Student: The target is an SMI1 / KNR4 family protein from Pseudoalteromonas: MLKEIEDIVEKAKNKKNFTQGDGASSKEISDLESDLAITLPDDYKEFLMHIGYCFWFGGVACGLVGENKRYEKLCSVMIKNSYYREFYGQDDSYSPVPEEGLVIGKWSGGGYYFLFSEESQRSGEVGLFLTETYGQEVSKFKSFTDYFSFLVTGSPDPEPVDVDYDKLIDIIEG

The starting design is a 63-residue minibinder: MSLKEKLDDFFMLYEDVRDALDELALKTRKEMKDGPGQELIKAIREIKREMYKELKKMEKIVN

Predicted structure:
Amino acid sequence: MLKEIEDIVEKAKNKKNFTQGDGASSKEISDLESDLAITLPDDYKEFLMHIGYCFWFGGVACGLVGENKRYEKLCSVMIKNSYYREFYGQDDSYSPVPEEGLVIGKWSGGGYYFLFSEESQRSGEVGLFLTETYGQEVSKFKSFTDYFSFLVTGSPDPEPVDVDYDKLIDIIEG
Amino acid sequence: MSLKEKLDDFFMLYEDVRDALDELALKTRKEMKDGPGQELIKAIREIKREMYKELKKMEKIVN
């Protein structure tokens, strides 16, 4: 788990503009869990503890930024989670952000990545939810580790998820 | 200011502009539901698509 995260980070360090955090304390991680009332998957906690957050030109793995105000908006999982819950909560046509987990990233084509907490029946999975499907999930990863590897290396590919076409027709026509 | 710092600043601005365009499209959908509203939403989608395309070209050059 930690070794896989470290291996992905080593690959990301080959990017010329790579930046990473200093890692989060156990208290910072516990505070995140309390604030959101969730239990984080172990691989994401390993990422937060040892890395914190990272980014390169064109990519971000959000986390806990500590005192770094310069990268806070880009990299803070708390800011991303609050932003997308507010954005998708403004209009009843959108599926709301799921409850049991947190938003961990932005998809630059219009959407967000959501990590399911340990309380979820989908514990540890990462889903991609799009604006163009009115907040429906379109693909998923089995874990944060696979999602992070995909961001850095392009592999593994996510698994497609079937969109509820009847629901989309009802929204558009209704 | 170094090249790295300029690229970091640009990427952060790029992300902000993406958010602003998404917010504009949402507001337009809610408040401007007829033909002109649909034209504006289409223009926003085009801007986002072109920005994304060019960012990906830059990403390949930089990384």
């Amino acid at each position: 788990m930690l070794k896989e995260i470290e291996d992905i980070v080593e690959k990301a360090k080959n990017k010329k503009n790579f930046t990473q955090g200093d890692g989060a304390s156990s208290k910072e991680i516990s505070d995140l869990e309390s604030d959101l009332a969730i239990t984080l998957p172990d691989d994401y906690k390993e990422f937060l503890m040892h890395i914190g957050y990272c980014f390169w030109f064109g990519g971000v793995a959000c986390g806990l930024v500590g005192e770094n105000k310069r990268y806070e908006k880009l990299c803070s999982v708390m800011i991303k989670n609050s932003y997308y819950r507010e954005f998708y909560g403004q209009d009843d046509s959108y599926s709301p952000v799921p409850e049991e987990g947190l938003v961990i990233g932005k998809w630059s084509g219009g959407g967000y990545y959501f990590l399911f907490s340990e309380e979820s029946q989908r514990s540890g999975e990462v889903g991609l939810f799009l604006t163009e499907t009115y907040g429906q999930e379109v693909s998923k990863f089995k874990s944060f580790t696979d999602y992070f590897s995909f961001l850095v290396t392009g592999s593994p590919d996510p698994e497609p998820v079937d969109v509820d076409y009847d629901k989309l027709i009802d929204i558009i026509e209704g | 200011m170094s090249l790295k710092e300029k690229l970091d600043d640009f990427f952060m601005l790029y992300e902000d502009v993406r958010d602003a365009l998404d917010e504009l499209a949402l507001k337009t959908r809610k408040e401007m539901k007829d033909g002109p509203g649909q034209e504006l939403i289409k223009a926003i989608r085009e801007i986002k698509r072109e920005m994304y395309k060019e960012l990906k070209k830059m990403e390949k050059i930089v990384n």

How does it sit?

Tutor: Every structure and binding effect here is computed, not measured. The binder's first helix runs from target N17 past F57, L74 and K106 to F87, forming salt bridges with R70, K73 and K106. Its second helix also rests against target F57.

Student: Round one makes F10W and D22I in the binder. F10 touches target F57, and D22 touches F87.

Tutor: The design is predicted to bind more weakly, so both are dropped. Each keeps its partner and I22 adds target G110, but contacts with Q90 disappear. Either mutation could be responsible.

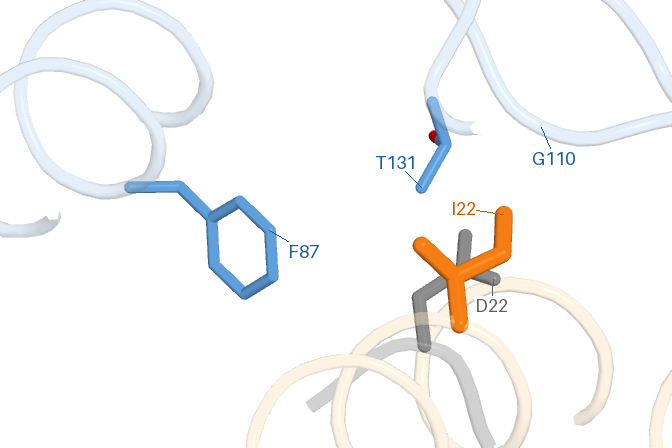
D22I near target F87, G110 and T131, with the old side chain gray, the new one orange and target residues blue. Only one of the repeated predictions is pictured each time, with dashes for its possible hydrogen bonds; the description keeps to bonds found in a majority of the models.

Student: What about M12Y with D19M? M12 lies against target Y71 and L74, while D19 touches Y83 and pairs with K106.

Tutor: The modelled interface deteriorates sharply, and the pair is discarded. The binder cannot be placed reliably, so losing the salt bridge and crowding by tyrosine are only possible explanations.

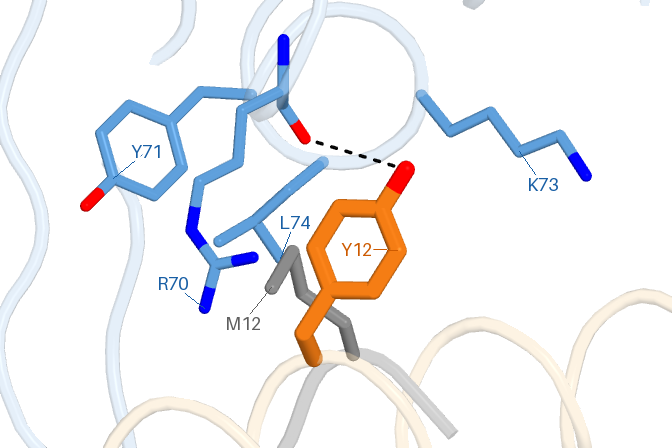
M12Y with target R70, Y71, K73 and L74.

Student: And D8F with K30S? D8 touches target F55, and K30 hydrogen-bonds to Q90's backbone.

Tutor: Predicted binding is about the same. F8 lies against target F55, R70 and Y71, and S30 bonds to D91. Neutral mutations like these are not carried forward.

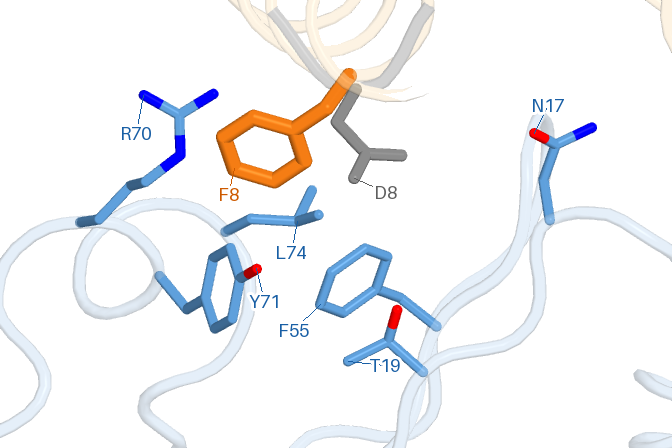
D8F beside target F55, R70 and Y71.

Student: Next, M12Y at target Y71 and L74 comes with D9E, where D9 pairs with R70.

Tutor: This version is predicted to bind more weakly and is dropped. Y12 keeps both neighbours, but E9 finds no lasting partner. The lost salt bridge may matter, as may tyrosine's bulk.

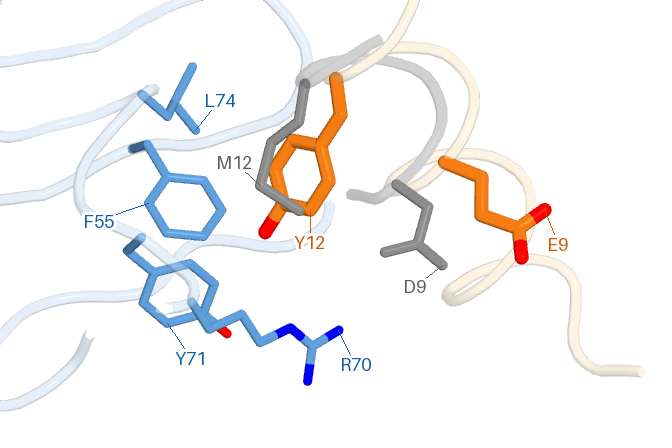
M12Y and D9E near target R70, Y71 and L74.

Student: How about L26K and R29K? L26 touches target F87, Q90 and Y94, and R29 engages D91, S93 and Y134.

Tutor: The modelled interface holds level. K26 still lies along target F87 and bonds to its backbone, while K29 keeps only Y134. Arginine's polar contacts seem dispensable or compensated.

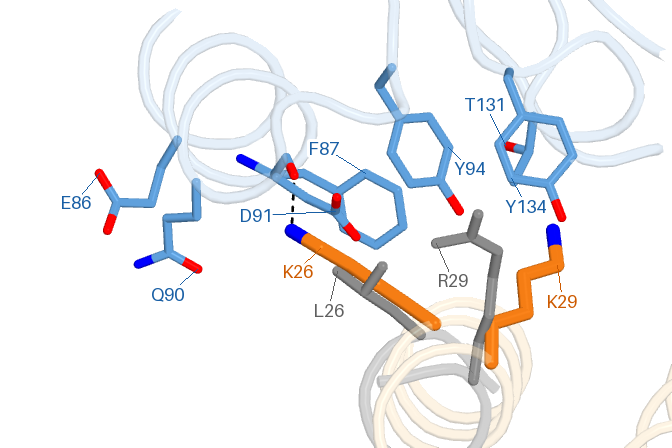
L26K and R29K among target F87, D91, Y94 and Y134.

Student: What does M12I do, where methionine meets target Y71 and L74?

Tutor: It makes little predicted difference. I12 touches only target L74, which apparently suffices.

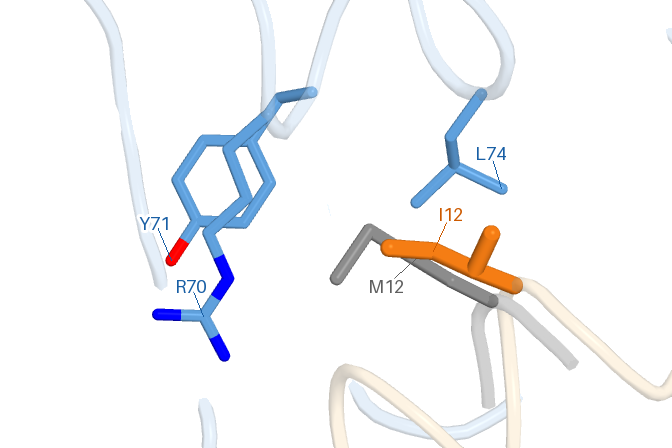
M12I near target Y71 and L74.

Student: Then K4Y and K30Y? K4 touches target N17 and bonds to T19; K30 bonds to Q90's backbone.

Tutor: The modelled interface deteriorates, so neither stays. Y4 contacts target K16 and N17 but loses T19, and Y30 has no stable partner. Either lost hydrogen bond could contribute.

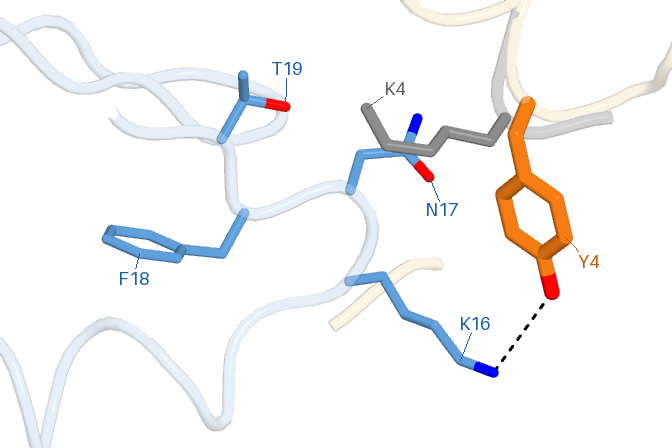
K4Y beside target K16, N17 and T19.

Student: E59R reverses a charge lying against target F57 and G58. What follows?

Tutor: Predicted binding hardly moves. R59 keeps both contacts and bonds to target G58's backbone, so charge seems unimportant here.

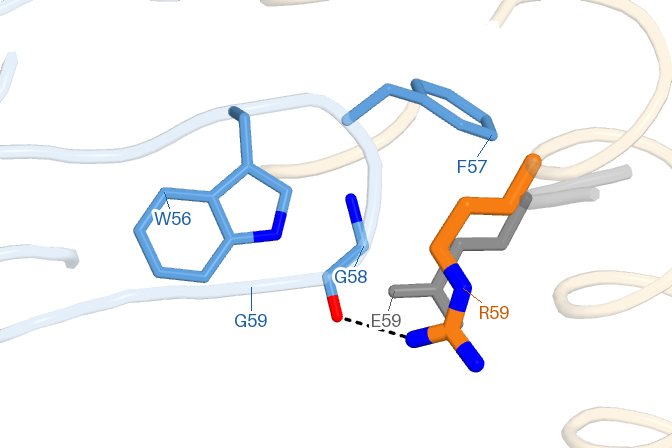
E59R at target F57 and G58.

Student: Now M12I, by target Y71 and L74, joins V62L, where valine touches F57.

Tutor: The prediction is essentially unchanged. Those contacts persist and L62 adds target K16, while binder N63 loses its bond to F57. The starting design remains the current lead.

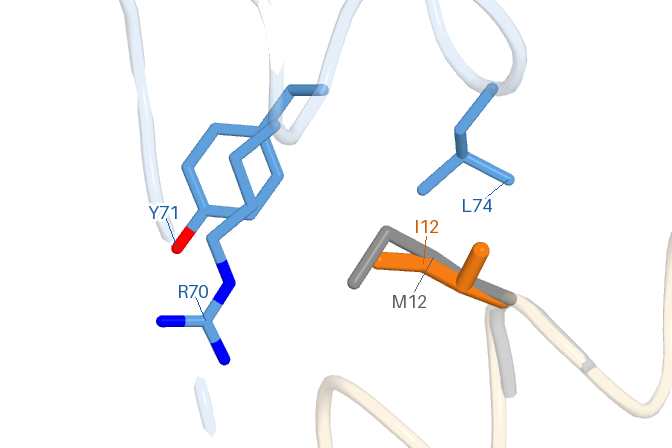
M12I with target R70, Y71 and L74.

Student: What of F11Q and R45N? F11 touches target F57, G58, G59, V60 and L74; R45 has no lasting contact.

Tutor: The design is predicted to bind more tightly and becomes the current lead. Q11 keeps target L74 and hydrogen-bonds to W56's backbone, while N45 has no regular partner. Glutamine's amide may satisfy backbone groups that a phenyl ring only covers, though the mutations aren't tested separately.

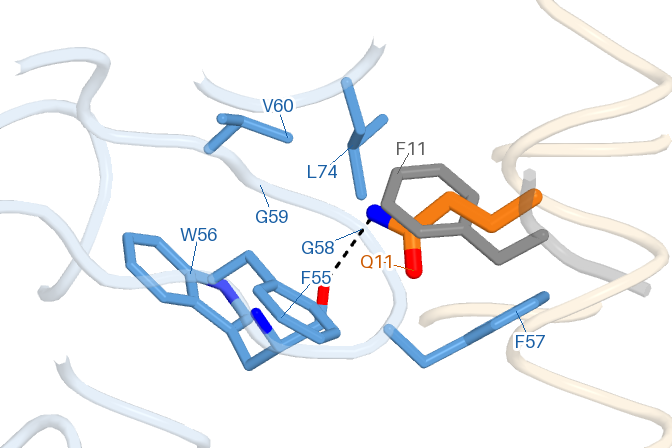
F11Q among target W56, F57, G59 and L74.

Student: Next come D8E and Y52H. D8 now bonds to target N17 and Y71, and Y52 rests on W107, S108 and G109.

Tutor: The modelled interface improves, and both are kept. E8 retains the bond to target Y71, touches F55 and forms a salt bridge with R70, plausibly through its longer reach. H52 keeps its neighbours and bonds to target S108. This round cannot divide the credit.

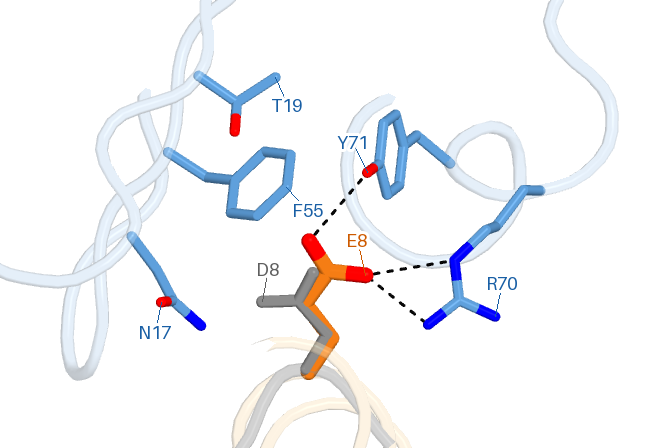
D8E near target F55, R70 and Y71.

Student: And L26K alone, where leucine meets target F87, Q90 and Y94?

Tutor: Expected binding stays similar. K26 contacts target F87, D91 and Y94, its hydrocarbon stem probably standing in for leucine.

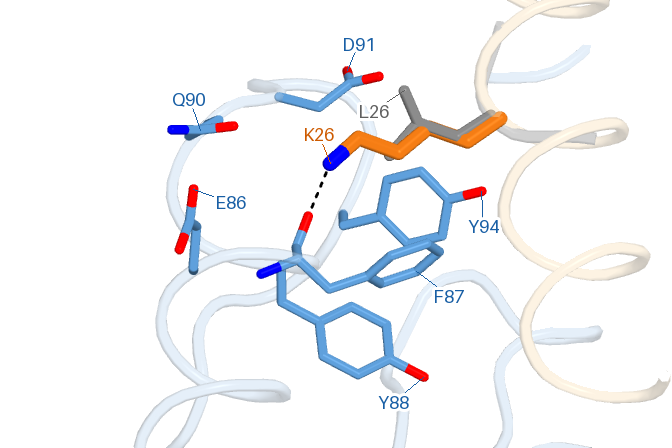
L26K beside target F87, D91 and Y94.

Student: What about R18I? R18 touches target K106, S108 and G110, and bonds to W107's backbone.

Tutor: It is predicted to bind more tightly, giving a new current lead. I18 touches only target K106. Arginine held a positive charge close to that lysine, so relieving the repulsion probably outweighs the lost contacts. The binder's second helix also gains hydrogen bonds to target W56 and G58.

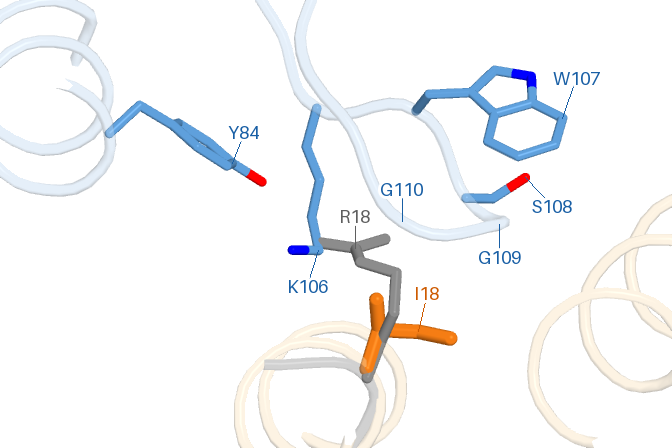
R18I near target K106, W107 and S108.

Student: How does E5K fare? E5 only grazes target R70.

Tutor: The modelled interface is about as good as before. K5 touches target R70 despite their like charges, perhaps tolerated because this position is peripheral.

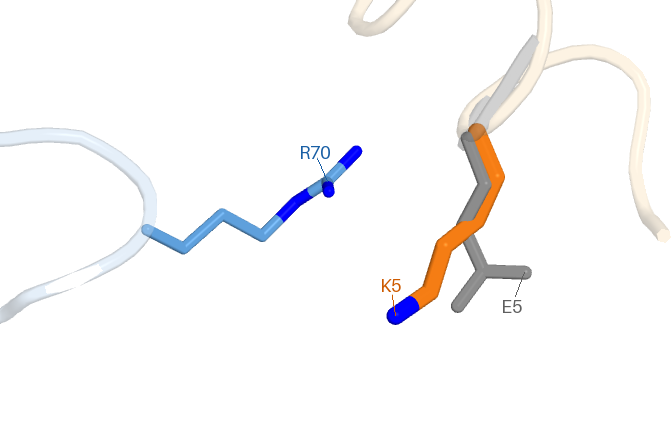
E5K beside target R70.

Student: And M58F, where methionine rests on target F57?

Tutor: No real change is predicted. F58 touches the same residue, and pairing the rings brings no evident advantage.

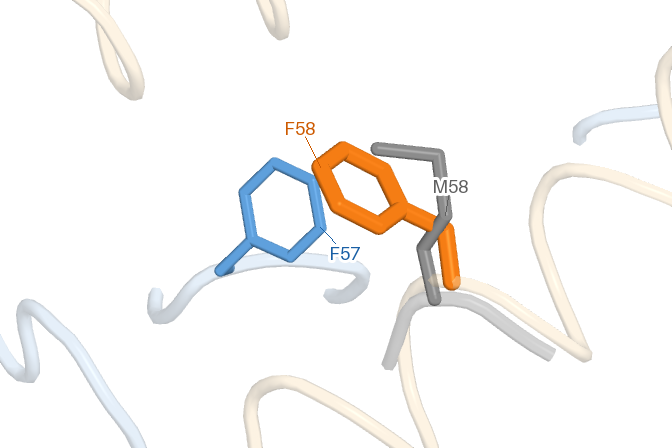
M58F against target F57.

Student: What about E15D with V62A? E15 touches target L74 and K106 and pairs with K80; V62 touches K16 and F57.

Tutor: Predicted binding holds steady. D15 keeps only target K106, while A62 keeps F57 and bonds to N17 through its own backbone. New hydrogen bonds from binder K4 and E5 may offset the lost salt bridge.

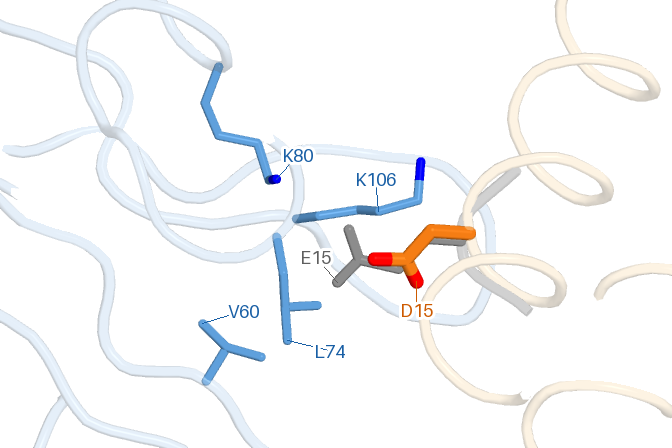
E15D among target L74, K80 and K106.

Student: Then K4M and N63G? K4 contacts target N17, and N63 touches K15 and bonds to K16's backbone.

Tutor: The modelled interface neither improves nor deteriorates appreciably. M4 and G63 bond to target N17 and K16 through their backbones, which may explain why the side chains matter little.

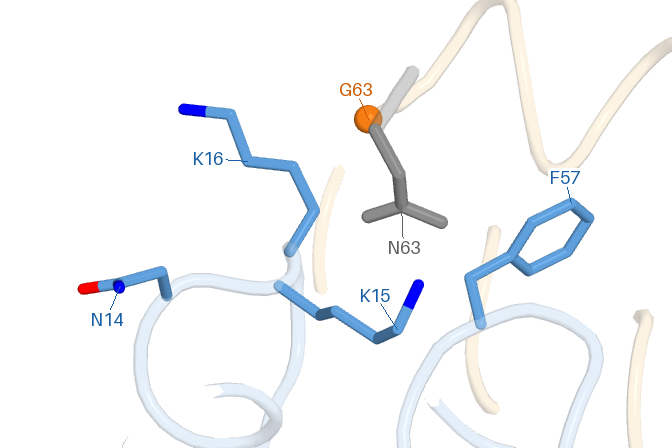
N63G near target K15 and K16.

Student: H52Y restores tyrosine, where histidine touches target W107, S108 and G109 and bonds to S108. What happens?

Tutor: Binding is predicted to be much the same. Y52 keeps the packing without the hydrogen bond. That suggests D8E drove their shared gain, although the binder has since changed at position 18.

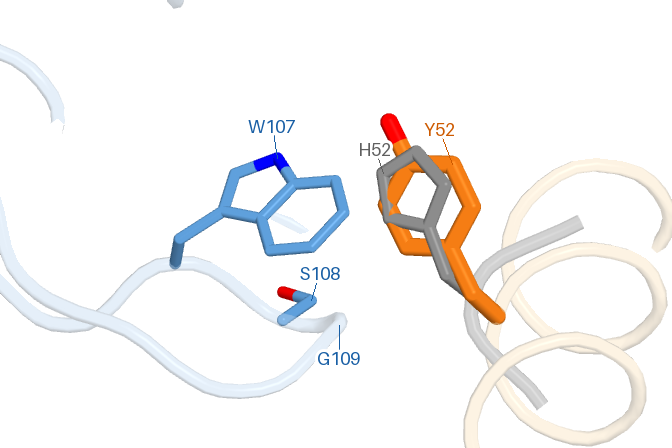
H52Y with target W107, S108 and G109.

Student: And L26K with V62A? L26 touches target F87, Q90, D91 and Y94, and V62 touches K16 and F57.

Tutor: The prediction stays level. K26 bonds to target F87's backbone and A62 to N17, but each gives up a packing partner, possibly an even trade.

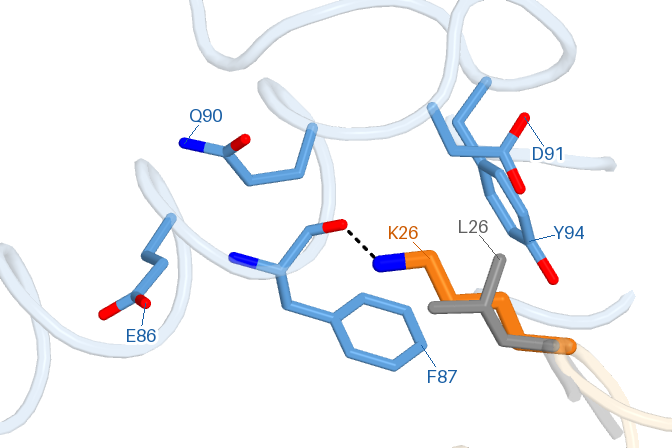
L26K near target F87, Q90, D91 and Y94.

Student: Which design comes out best overall?

Tutor: The current lead, carrying D8E, F11Q, R18I, R45N and Y52H: MSLKEKLEDFQMLYEDVIDALDELALKTRKEMKDGPGQELIKAINEIKREMHKELKKMEKIVN

It is predicted to bind far more tightly than the start, with a confidently modelled interface.

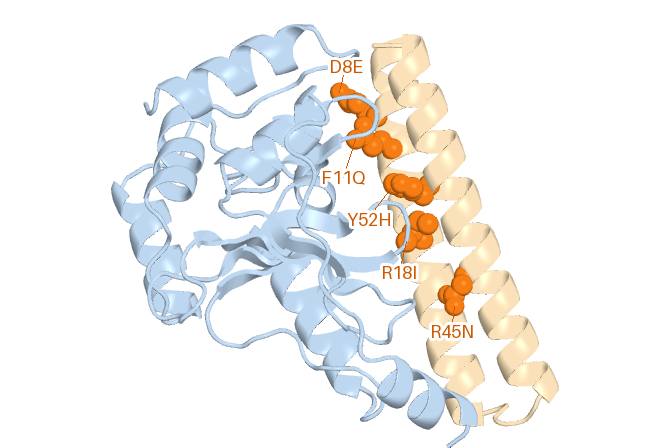
The final complex, with the target pale blue, the binder pale orange and changed side chains as orange spheres.

Student: So what does this target want from a binder?

Tutor: The predictions favor a first helix that complements the target's positive charges. That means an uncharged side chain such as isoleucine at binder position 18, beside target K106, which is the only gain isolated to one mutation. They also favor glutamate at 8, reaching target R70, and glutamine at 11, bonding to the backbone of W56 and G59, though each arrived with another mutation.

Around these, the best model has hydrophobic binder residues 7, 10, 55, 58 and 62 surrounding target F57. Binder position 12 accepts methionine or isoleucine, 26 leucine or lysine, and 52 histidine or tyrosine.

The predictions argue against tyrosine at 12 combined with replacing the salt-bridging aspartate at 9 or 19, and against the pairs F10W with D22I and K4Y with K30Y. No round that introduces phenylalanine, tyrosine or tryptophan improves predicted binding, so matching charges and satisfying the target's backbone look more useful than adding bulk.